# Side-chain edits in a minibinder against 3-hydroxyisobutyryl-CoA hydrolase

The binder covers several strands and their adjoining loops on 3-hydroxyisobutyryl-CoA hydrolase from Acetobacteraceae, a surface mixing nonpolar side chains, arginines and exposed backbone. Every structure, gain, loss and neutral effect described here is a computational estimate, not a measurement.

Target sequence, possibly one domain of the enzyme: MTEDSLSGTDTVKTYRAGRLGRIVLDRPKQLNALDLTMAEGLARVLYAWRDDPGVQTVLLESATPRAFCAGGDLKALYQIIANQGAAAAQEAFSRAYKVMRVIAAYPKTTVSFLDGIAMGGGIGLGGHTRYRVVTERSVVAMPETSIGLTPDAGGLGC

Starting 75-residue binder: MSDSLTLRLRRDGANGLEIYADIRKDPDSPDAVPVTRPDAAARPELPKRVAVEPRPGDPATVERRGNEWIVTLEI

Folding the sequences together gives this model.
């Protein structure tokens, strides 16, 4: 397995093993909260591997068993608002959301290993893959839409 | 033709929980290198239960063998 620097950030590690591409979320102290840097790194990898005939399957995973992704990084978002204004924050949110749409519509097989916390935007990253591998430690929640029976992330057939 | 992805979730002594992954029927595919865990105090136990979603229609198998889980996905 060969590590590469395709994401352009240490917060998203990528590895190739033949036709398998592995994406490892690596902001463990922040429970892999999704910030703009991480979202841009994910986008670079996802677009590169979408067009790479050598990639058949993409596996999304975490460097920590505590969390897959605890959601969007709200602290980072508030700092963008304070420093650059609401329009810049809206653009940053839009880029993060676009990554979630790219994963959900990905034309190659996607697999997520959802060990630990997957909340909010973390469900957007890992909840719409073709396969989801879960454990008894998996905690999946959307705080604003915690209905339990029919999550917005696509229900029973996702 | 059906290829498969095998995930092995293994507790490997000092390193804690490791994930090994490879695509079957790809003779040029190397074994996966596990993700390095940051410290010994964060060594999680092997999961007590592992499942794959969604089902049915996308065949997957999950098997416990001693100190590892073996997950096989048709891809």
């Amino acid at each position: 397995m060969t590590e590469d620097s395709l994401s352009g950030t240490d917060t998203v590690k990528t590895y190739r093993a033949g036709r398998l591409g592995r994406i490892v979320l690596d902001r463990p102290k922040q429970l892999n909260a999704l910030d703009l840097t991480m979202a841009e790194g994910l986008a670079r990898v996802l677009y590169a591997w979408r067009d790479d005939p050598g990639v058949q399957t993409v596996l999304l995973e975490s460097a920590t068993p505590r969390a897959f992704c605890a959601g969007g990084d709200l602290k980072a978002l508030y700092q963008i608002i304070a420093n650059q204004g609401a329009a810049a924050a809206q653009e940053a949110f839009s880029r993060a959301y676009k990554v979630m749409r790219v994963i959900a519509a990905y034309p190659k097989t996607t697999v997520s290993f959802l060990d630990g916390i997957a909340m909010g935007g973390g469900i957007g990253l890992g909840g719409h893959t073709r396969y989801r591998v879960v454990t008894e430690r998996s905690v999946v929640a959307m705080p604003e839409t915690s209905i339990g029976l029919t999550p917005d992330a696509g229900g029973l057939g996702c | 033709m059906s290829d498969s992805l095998t995930l092995r979730l293994r507790r490997d002594g000092a390193n804690g929980l490791e994930i090994y992954a490879d695509i079957r029927k790809d003779p040029d595919s190397p074994d996966a290198v596990p993700v390095t865990r940051p410290d010994a105090a964060a060594r999680p136990e092997l999961p007590k239960r592992v499942a794959v979603e969604p089902r049915p229609g996308d065949p997957a198998t999950v098997e416990r063998r001693g100190n590892e889980w073996i997950v096989t996905l048709e891809i």

Each design edits the running best, initially the starting binder, and only improvements are carried forward.

## 1. Binder position 46

Phenylalanine in place of Leu46 alters a loop residue that grazes target Arg137. The edit leaves predicted binding about as it was. The ring also only grazes Arg137, so its extra bulk apparently finds nothing to fill.

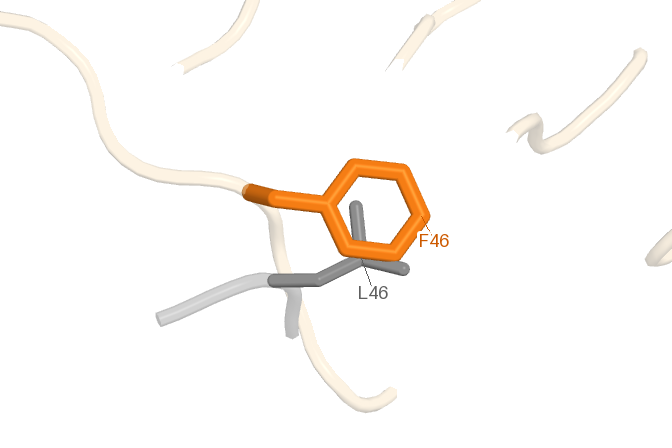
Phenylalanine in place of Leu46, with no target residue near enough to draw; close-ups show old side chains gray, new ones orange and target residues blue. These views use one predicted model apiece and draw its polar contacts as dashes; the text follows the consensus of the predictions, so the two can differ.

## 2. Binder position 73

Glutamine in place of Leu73 alters a strand residue resting on target Val111 and Tyr131. The design falls far below the running best in predicted binding. No reliable pose emerges, plausibly because a polar amide suits this hydrophobic patch poorly.

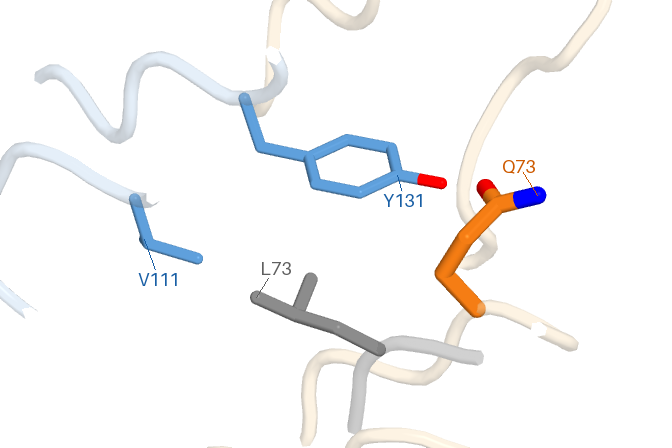
Glutamine in place of Leu73, with target Val111 and Tyr131.

## 3. Binder positions 37 and 59

This design has tyrosine in place of Arg37, a loop residue skimming target Ala63, and arginine in place of Pro59, a strand residue skimming target Tyr131. Predicted binding improves, and both edits enter the running best. Tyr37 lies along target Ala63, Thr64 and Pro65 and hydrogen-bonds to Asp115, while Arg59 makes a backbone hydrogen bond to Tyr131. The ring's broad face may help, as may the backbone NH that proline lacks; their contributions cannot be separated.

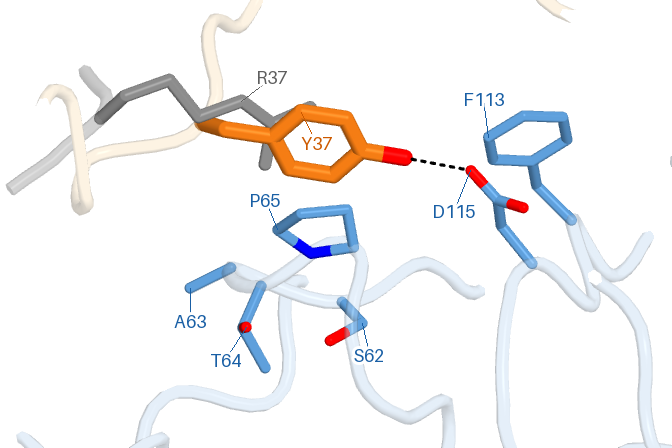
Tyrosine in place of Arg37, with target Ala63, Thr64, Pro65 and Asp115.

## 4. Binder positions 21 and 50

Phenylalanine in place of Ala21 accompanies tyrosine in place of Val50. Both strand residues make light contact, Ala21 with target Leu20, Arg22 and Leu59, and Val50 with target Val133 to Thr135. The variant shows a large loss in computed affinity. It has no dependable pose, perhaps because one or both rings lack room.

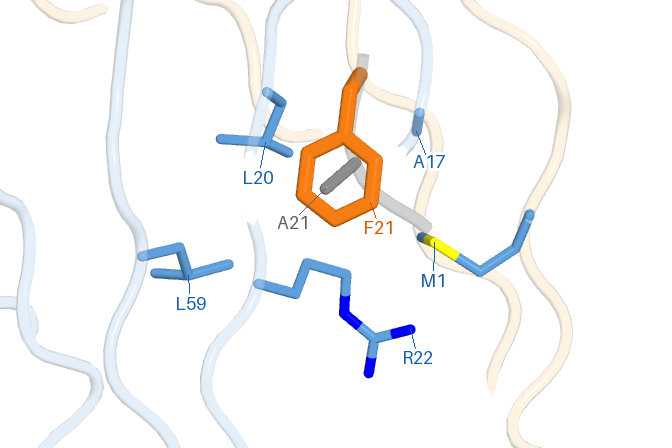
Phenylalanine in place of Ala21, with target Leu20, Arg22 and Leu59.

## 5. Binder positions 51 and 75

Here phenylalanine in place of Ala51, whose strand backbone pairs with target Val134, joins serine in place of Ile75, the terminal residue against target Gln56 and Thr109. Should the binder carry both, its affinity is expected to fall steeply. Phe51 keeps the pairing and adds packing on Val134, but Ser75 leaves its predecessor's site, and binder Asp3 loses its salt bridge to target Arg19. These losses may outweigh the ring's contact.

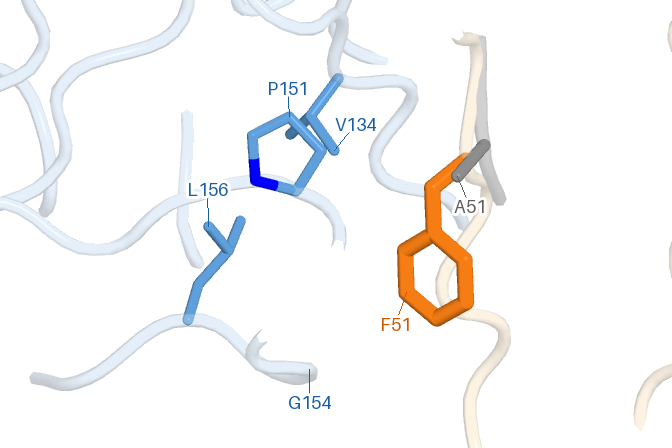
Phenylalanine in place of Ala51, with target Val134, Pro151 and Leu156.

## 6. Binder positions 45 and 47

The loop edits are histidine in place of Glu45, which makes a backbone hydrogen bond to target Arg137, and lysine in place of Pro47, which touches target Thr135. They produce essentially unaltered predicted binding. Those contacts lapse, and Lys47 gains a backbone hydrogen bond to target Glu136, possibly an even exchange.

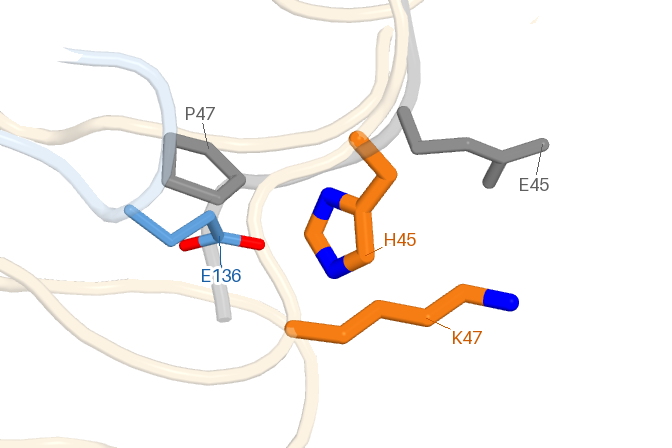
Lysine in place of Pro47 and histidine in place of Glu45, with target Glu136 and the old binder overlaid on the new pose.

## 7. Binder positions 49 and 75

Aspartate in place of Arg49 alters a loop residue that packs and pairs backbones with target Glu136; glutamine in place of Ile75 alters the contact with target Gln56 and Thr109. The pair reduces predicted binding. Asp49 keeps the backbone bonds without the packing, Gln75 leaves the isoleucine's site, and binder Asp3 loses its partners. Acid near acid may cost something, though both polar replacements of Ile75 accompany losses.

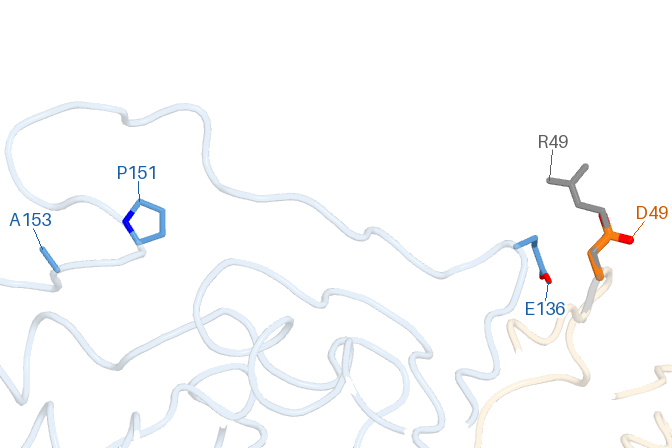
Aspartate in place of Arg49, with target Glu136, Pro151 and Ala153.

## 8. Binder positions 48 and 73

Alanine in place of Lys48 shortens a loop residue lying on target Glu136, and proline in place of Leu73 alters the contact with target Val111 and Tyr131. The design roughly matches the running best in predicted binding. Ala48 retains a backbone bond to Glu136, and Pro73 still meets Tyr131 but not Val111. Set beside glutamine, proline suggests that nonpolar character matters more than size at 73.

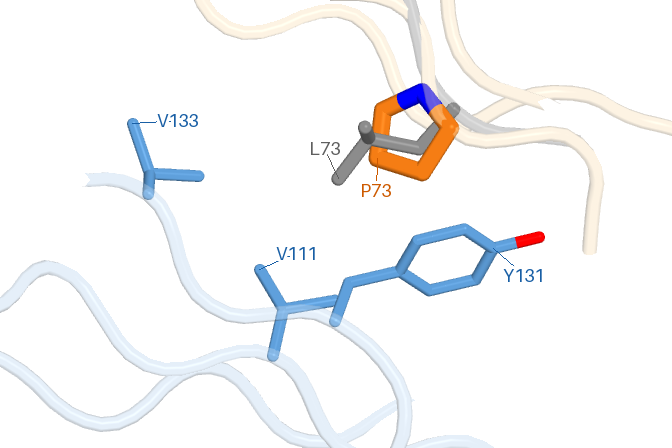
Proline in place of Leu73, with target Val111, Tyr131 and Val133.

## 9. Binder position 21

Valine in place of Ala21 enlarges the strand residue near target Leu20, Arg22 and Leu59. Predicted binding worsens. Val21 now presses on Leu20, but binder Leu5 loses that contact and binder Ile19 loses its backbone bond to Arg22. The branched side chain probably displaces its neighbours.

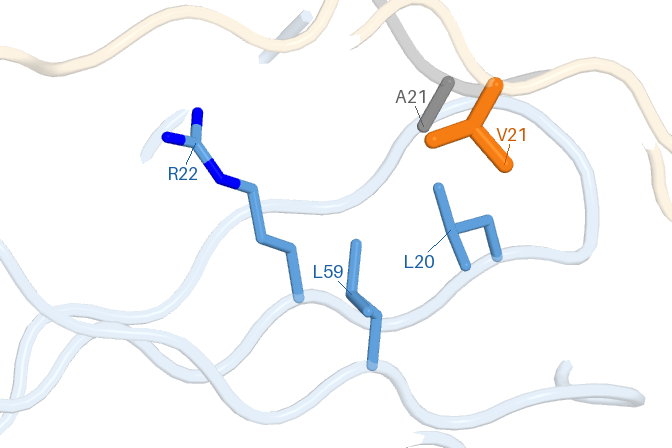
Valine in place of Ala21, with target Leu20, Arg22 and Leu59.

## 10. Binder positions 39 and 53

Glutamate in place of Asp39, a loop residue brushing target Arg66, comes with isoleucine in place of Glu53, a strand residue brushing target Arg132. The variant shows little change in computed affinity. Glu39 stays peripheral, while Ile53 pairs backbones with Arg132 and packs against it and Val134. Binder Val52 and Val71 lose contact with target Val133, which may offset this.

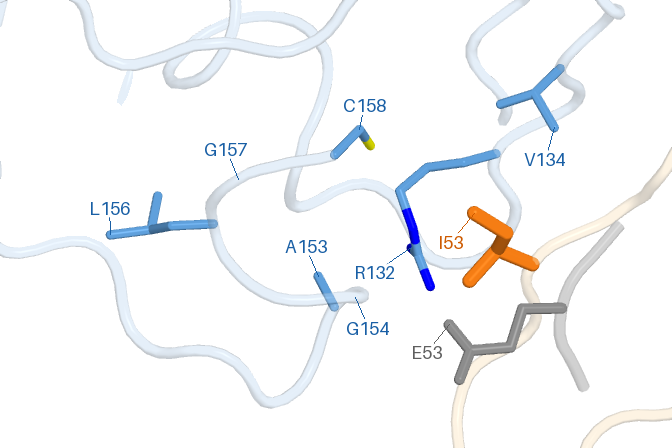
Isoleucine in place of Glu53, with target Arg132, Val134 and Leu156.

## 11. Binder position 3

Glutamate in place of Asp3 lengthens a loop residue that forms a salt bridge with target Arg19 and a hydrogen bond with Gln56. With this edit, affinity is expected to hold steady. Both interactions persist, suggesting that either acid can reach.

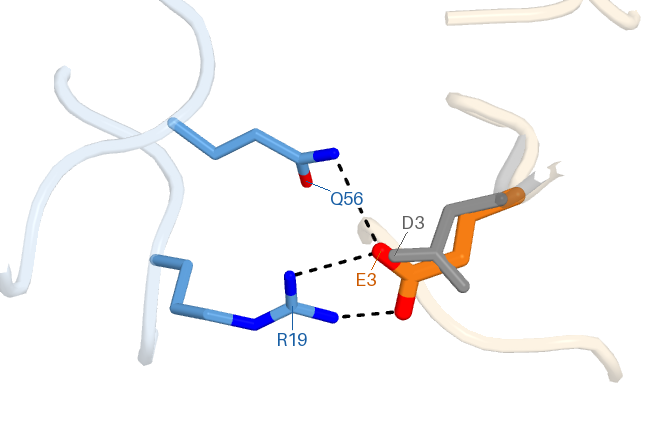
Glutamate in place of Asp3, with target Arg19 and Gln56.

## 12. Binder position 5

Histidine in place of Leu5 alters a strand residue nestled against target Leu20 and Val111. The edit produces weaker predicted binding. His5 instead hydrogen-bonds to target Gln56 and Thr57, and binder Ile23 also loses Leu20. The polar bonds apparently do not repay the lost hydrophobic packing.

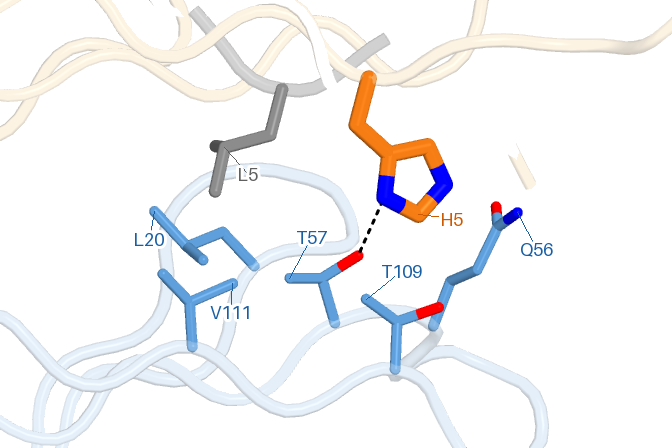
Histidine in place of Leu5, with target Leu20, Gln56, Thr57 and Val111.

## 13. Binder positions 53 and 54

This design has tyrosine in place of Glu53, which brushes target Arg132, and tyrosine in place of Pro54, a loop residue without a steady partner. The pair boosts predicted binding and joins the running best. Tyr53 pairs backbones with Arg132 and covers target Arg132, Val134 and Pro151, while Tyr54 meets target Tyr131. Isoleucine at 53 also made the pairing, with no gain, so broader aromatic contact is a likelier cause, though neither ring is tested alone.

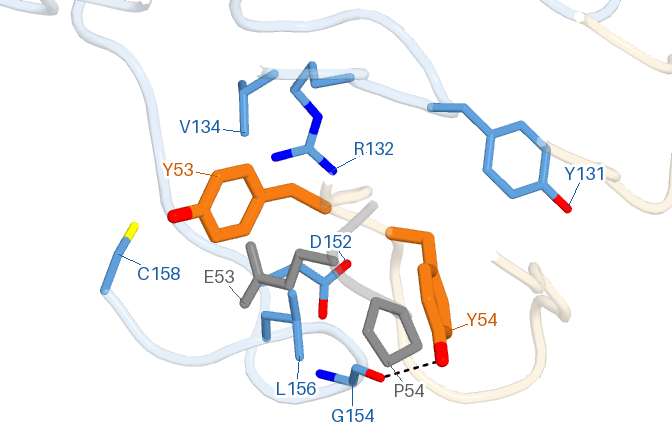
Tyrosine in place of both Glu53 and Pro54, with target Tyr131, Arg132 and Val134.

## 14. Binder positions 46 and 50

Glutamine in place of Leu46 and tyrosine in place of Val50 alter residues that skim target Arg137 and the Val133–Val134 stretch, respectively. In predicted binding, the design trails the running best by a wide margin. Gln46 has no steady partner, Tyr50 lies on target Thr135 and Glu136, and the binder shifts, losing Asp3's polar contacts. Both designs containing Tyr50 fare badly, which casts suspicion on its bulk without isolating it.

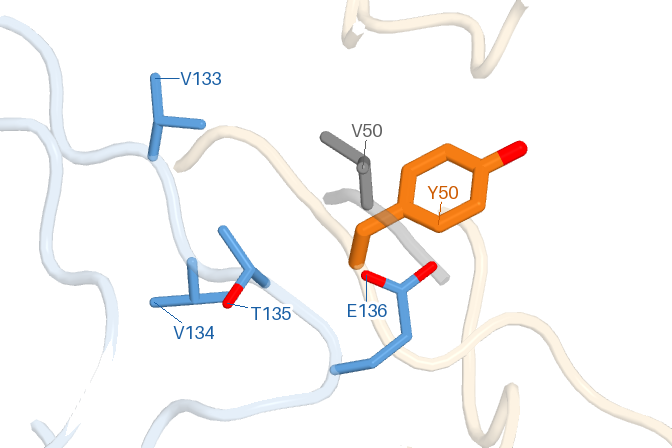
Tyrosine in place of Val50, with target Val133 to Glu136.

## 15. Binder positions 28 and 48

The loop edits are histidine in place of Asp28, which grazes target Gly18, and glutamate in place of Lys48, which lies on target Glu136. Predicted binding holds. His28 has no lasting contact, and Glu48 keeps the packing and backbone bond despite facing a like charge. As with alanine, the backbone seems to matter most at 48.

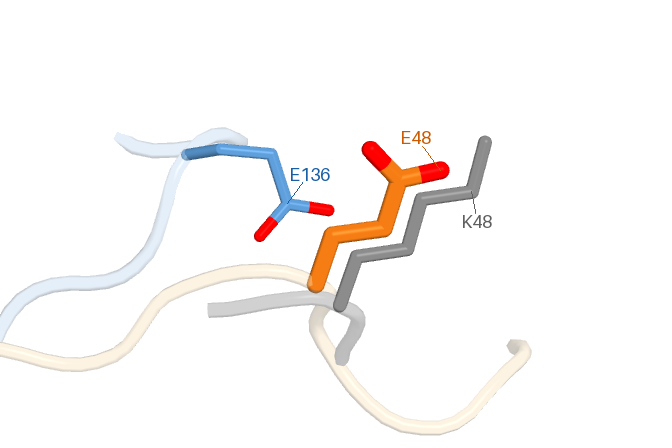
Glutamate in place of Lys48, with target Glu136.

## 16. Binder position 58

Isoleucine in place of Asp58 alters a loop residue that touches target Arg130 and Tyr131 and forms a salt bridge with the arginine. The variant shows a large loss in computed affinity. Ile58 still touches both, but the salt bridge disappears, as does binder Glu74's backbone bond to Arg130. Packing apparently cannot replace the charge pair.

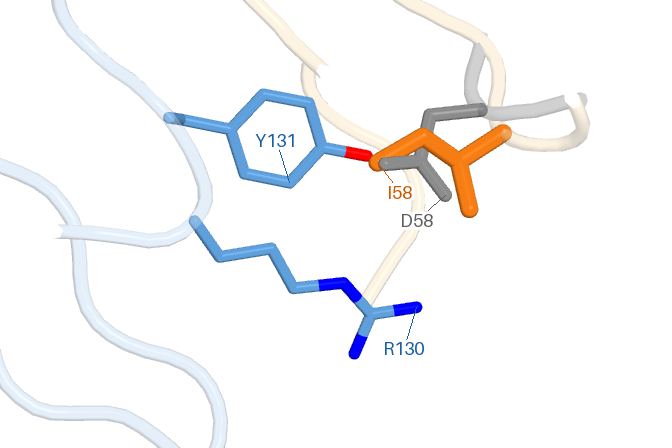
Isoleucine in place of Asp58, with target Arg130 and Tyr131.

## 17. Binder positions 19 and 73

Lysine in place of Ile19 alters a strand residue that rests on target Phe113 and makes a backbone bond to Arg22; arginine in place of Leu73 alters the contact with target Val111 and Tyr131. Should the binder carry both, its affinity is expected to drop sharply. No credible pose results, probably because charges on these nonpolar patches shed water with little compensation.

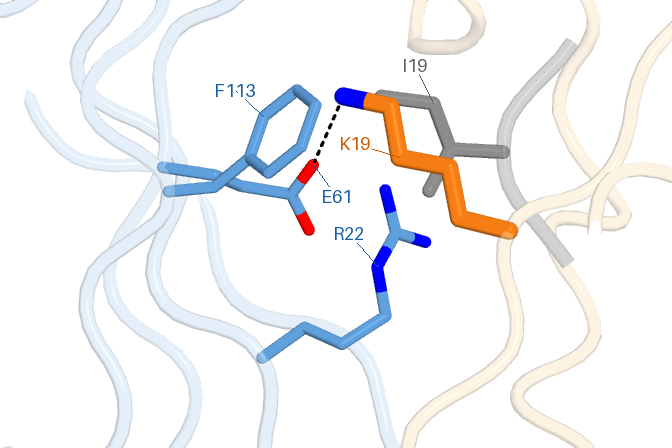
Lysine in place of Ile19, with target Arg22, Glu61 and Phe113.

## 18. Binder positions 3 and 35

Proline in place of Asp3 alters the partner of target Arg19 and Gln56, and glutamate in place of Val35 alters a loop residue against target Met1 and Arg22. The edits produce weaker predicted binding. Pro3 only skims Gln56, Glu35 only skims target Ala17, and the pose moves, drawing binder Tyr37 off target Ala63 and Thr64. Either the lost salt bridge or the lost packing could be responsible.

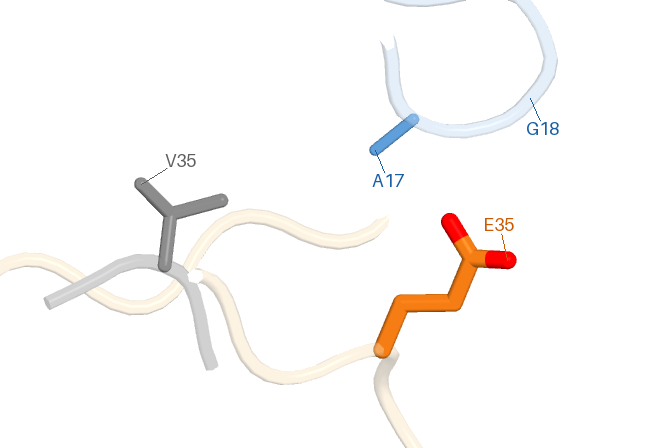
Glutamate in place of Val35, with target Ala17 and Gly18 and the old binder overlaid on the new pose.

## 19. Binder position 42

Aspartate in place of Ala42 alters a loop residue with no steady target contact. The edit boosts predicted binding and is kept. Asp42 forms a salt bridge with target Arg66, hydrogen-bonds to Thr64 and touches Pro65. The carboxylate probably helps by engaging polar partners that alanine could not.

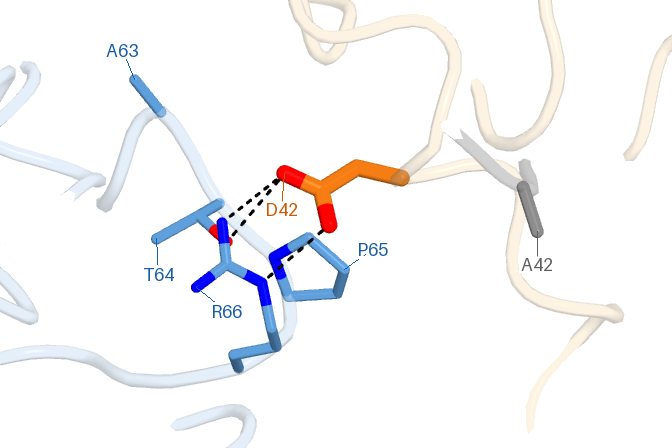
Aspartate in place of Ala42, with target Ala63 to Arg66 and the old binder overlaid on the new pose.

## The final design and what the target favors

Design 19 is the best overall, carrying Tyr37, Asp42, Tyr53, Tyr54 and Arg59. Its interface is modelled with confidence, and its predicted binding far exceeds that of the starting binder.

Final sequence: MSDSLTLRLRRDGANGLEIYADIRKDPDSPDAVPVTYPDAADRPELPKRVAVYYRPGDRATVERRGNEWIVTLEI

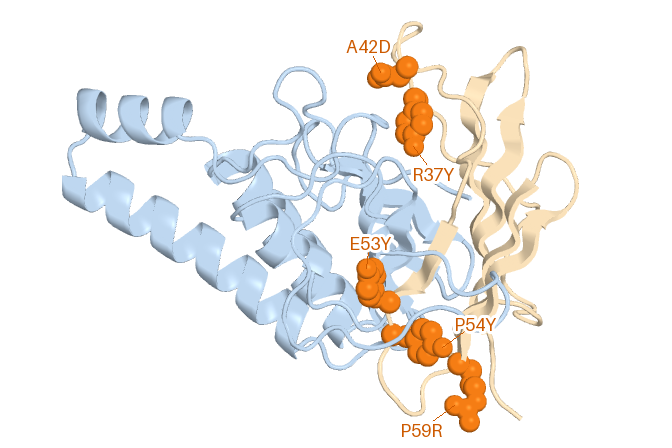
The final complex, with the target pale blue, the binder pale orange and side chains that differ from the start as orange spheres.

The predictions favor acids facing the target's arginines: binder Asp58 at Arg130, Asp42 at Arg66, and aspartate or glutamate at position 3 beside Arg19. They favor nonpolar residues at binder positions 5 and 73, covering target Leu20, Val111 and Tyr131. Evidence from paired edits points the same way for binder Ile19, Val35 and Ile75.

Backbone pairing from binder positions 49, 51 and 53 follows target Glu136, Val134 and Arg132. Tyrosines at binder positions 37, 53 and 54 appear to suit the target's Ala63–Pro65 loop and Tyr131–Val134 stretch, although all arrive in paired edits. Binder position 48 tolerates varied side chains.

The predictions argue against enlarging binder Ala21, placing tyrosine at 50, or trading hydrophobic packing and salt bridges for contacts of another kind. A new contact is most promising when it leaves the existing anchors in place.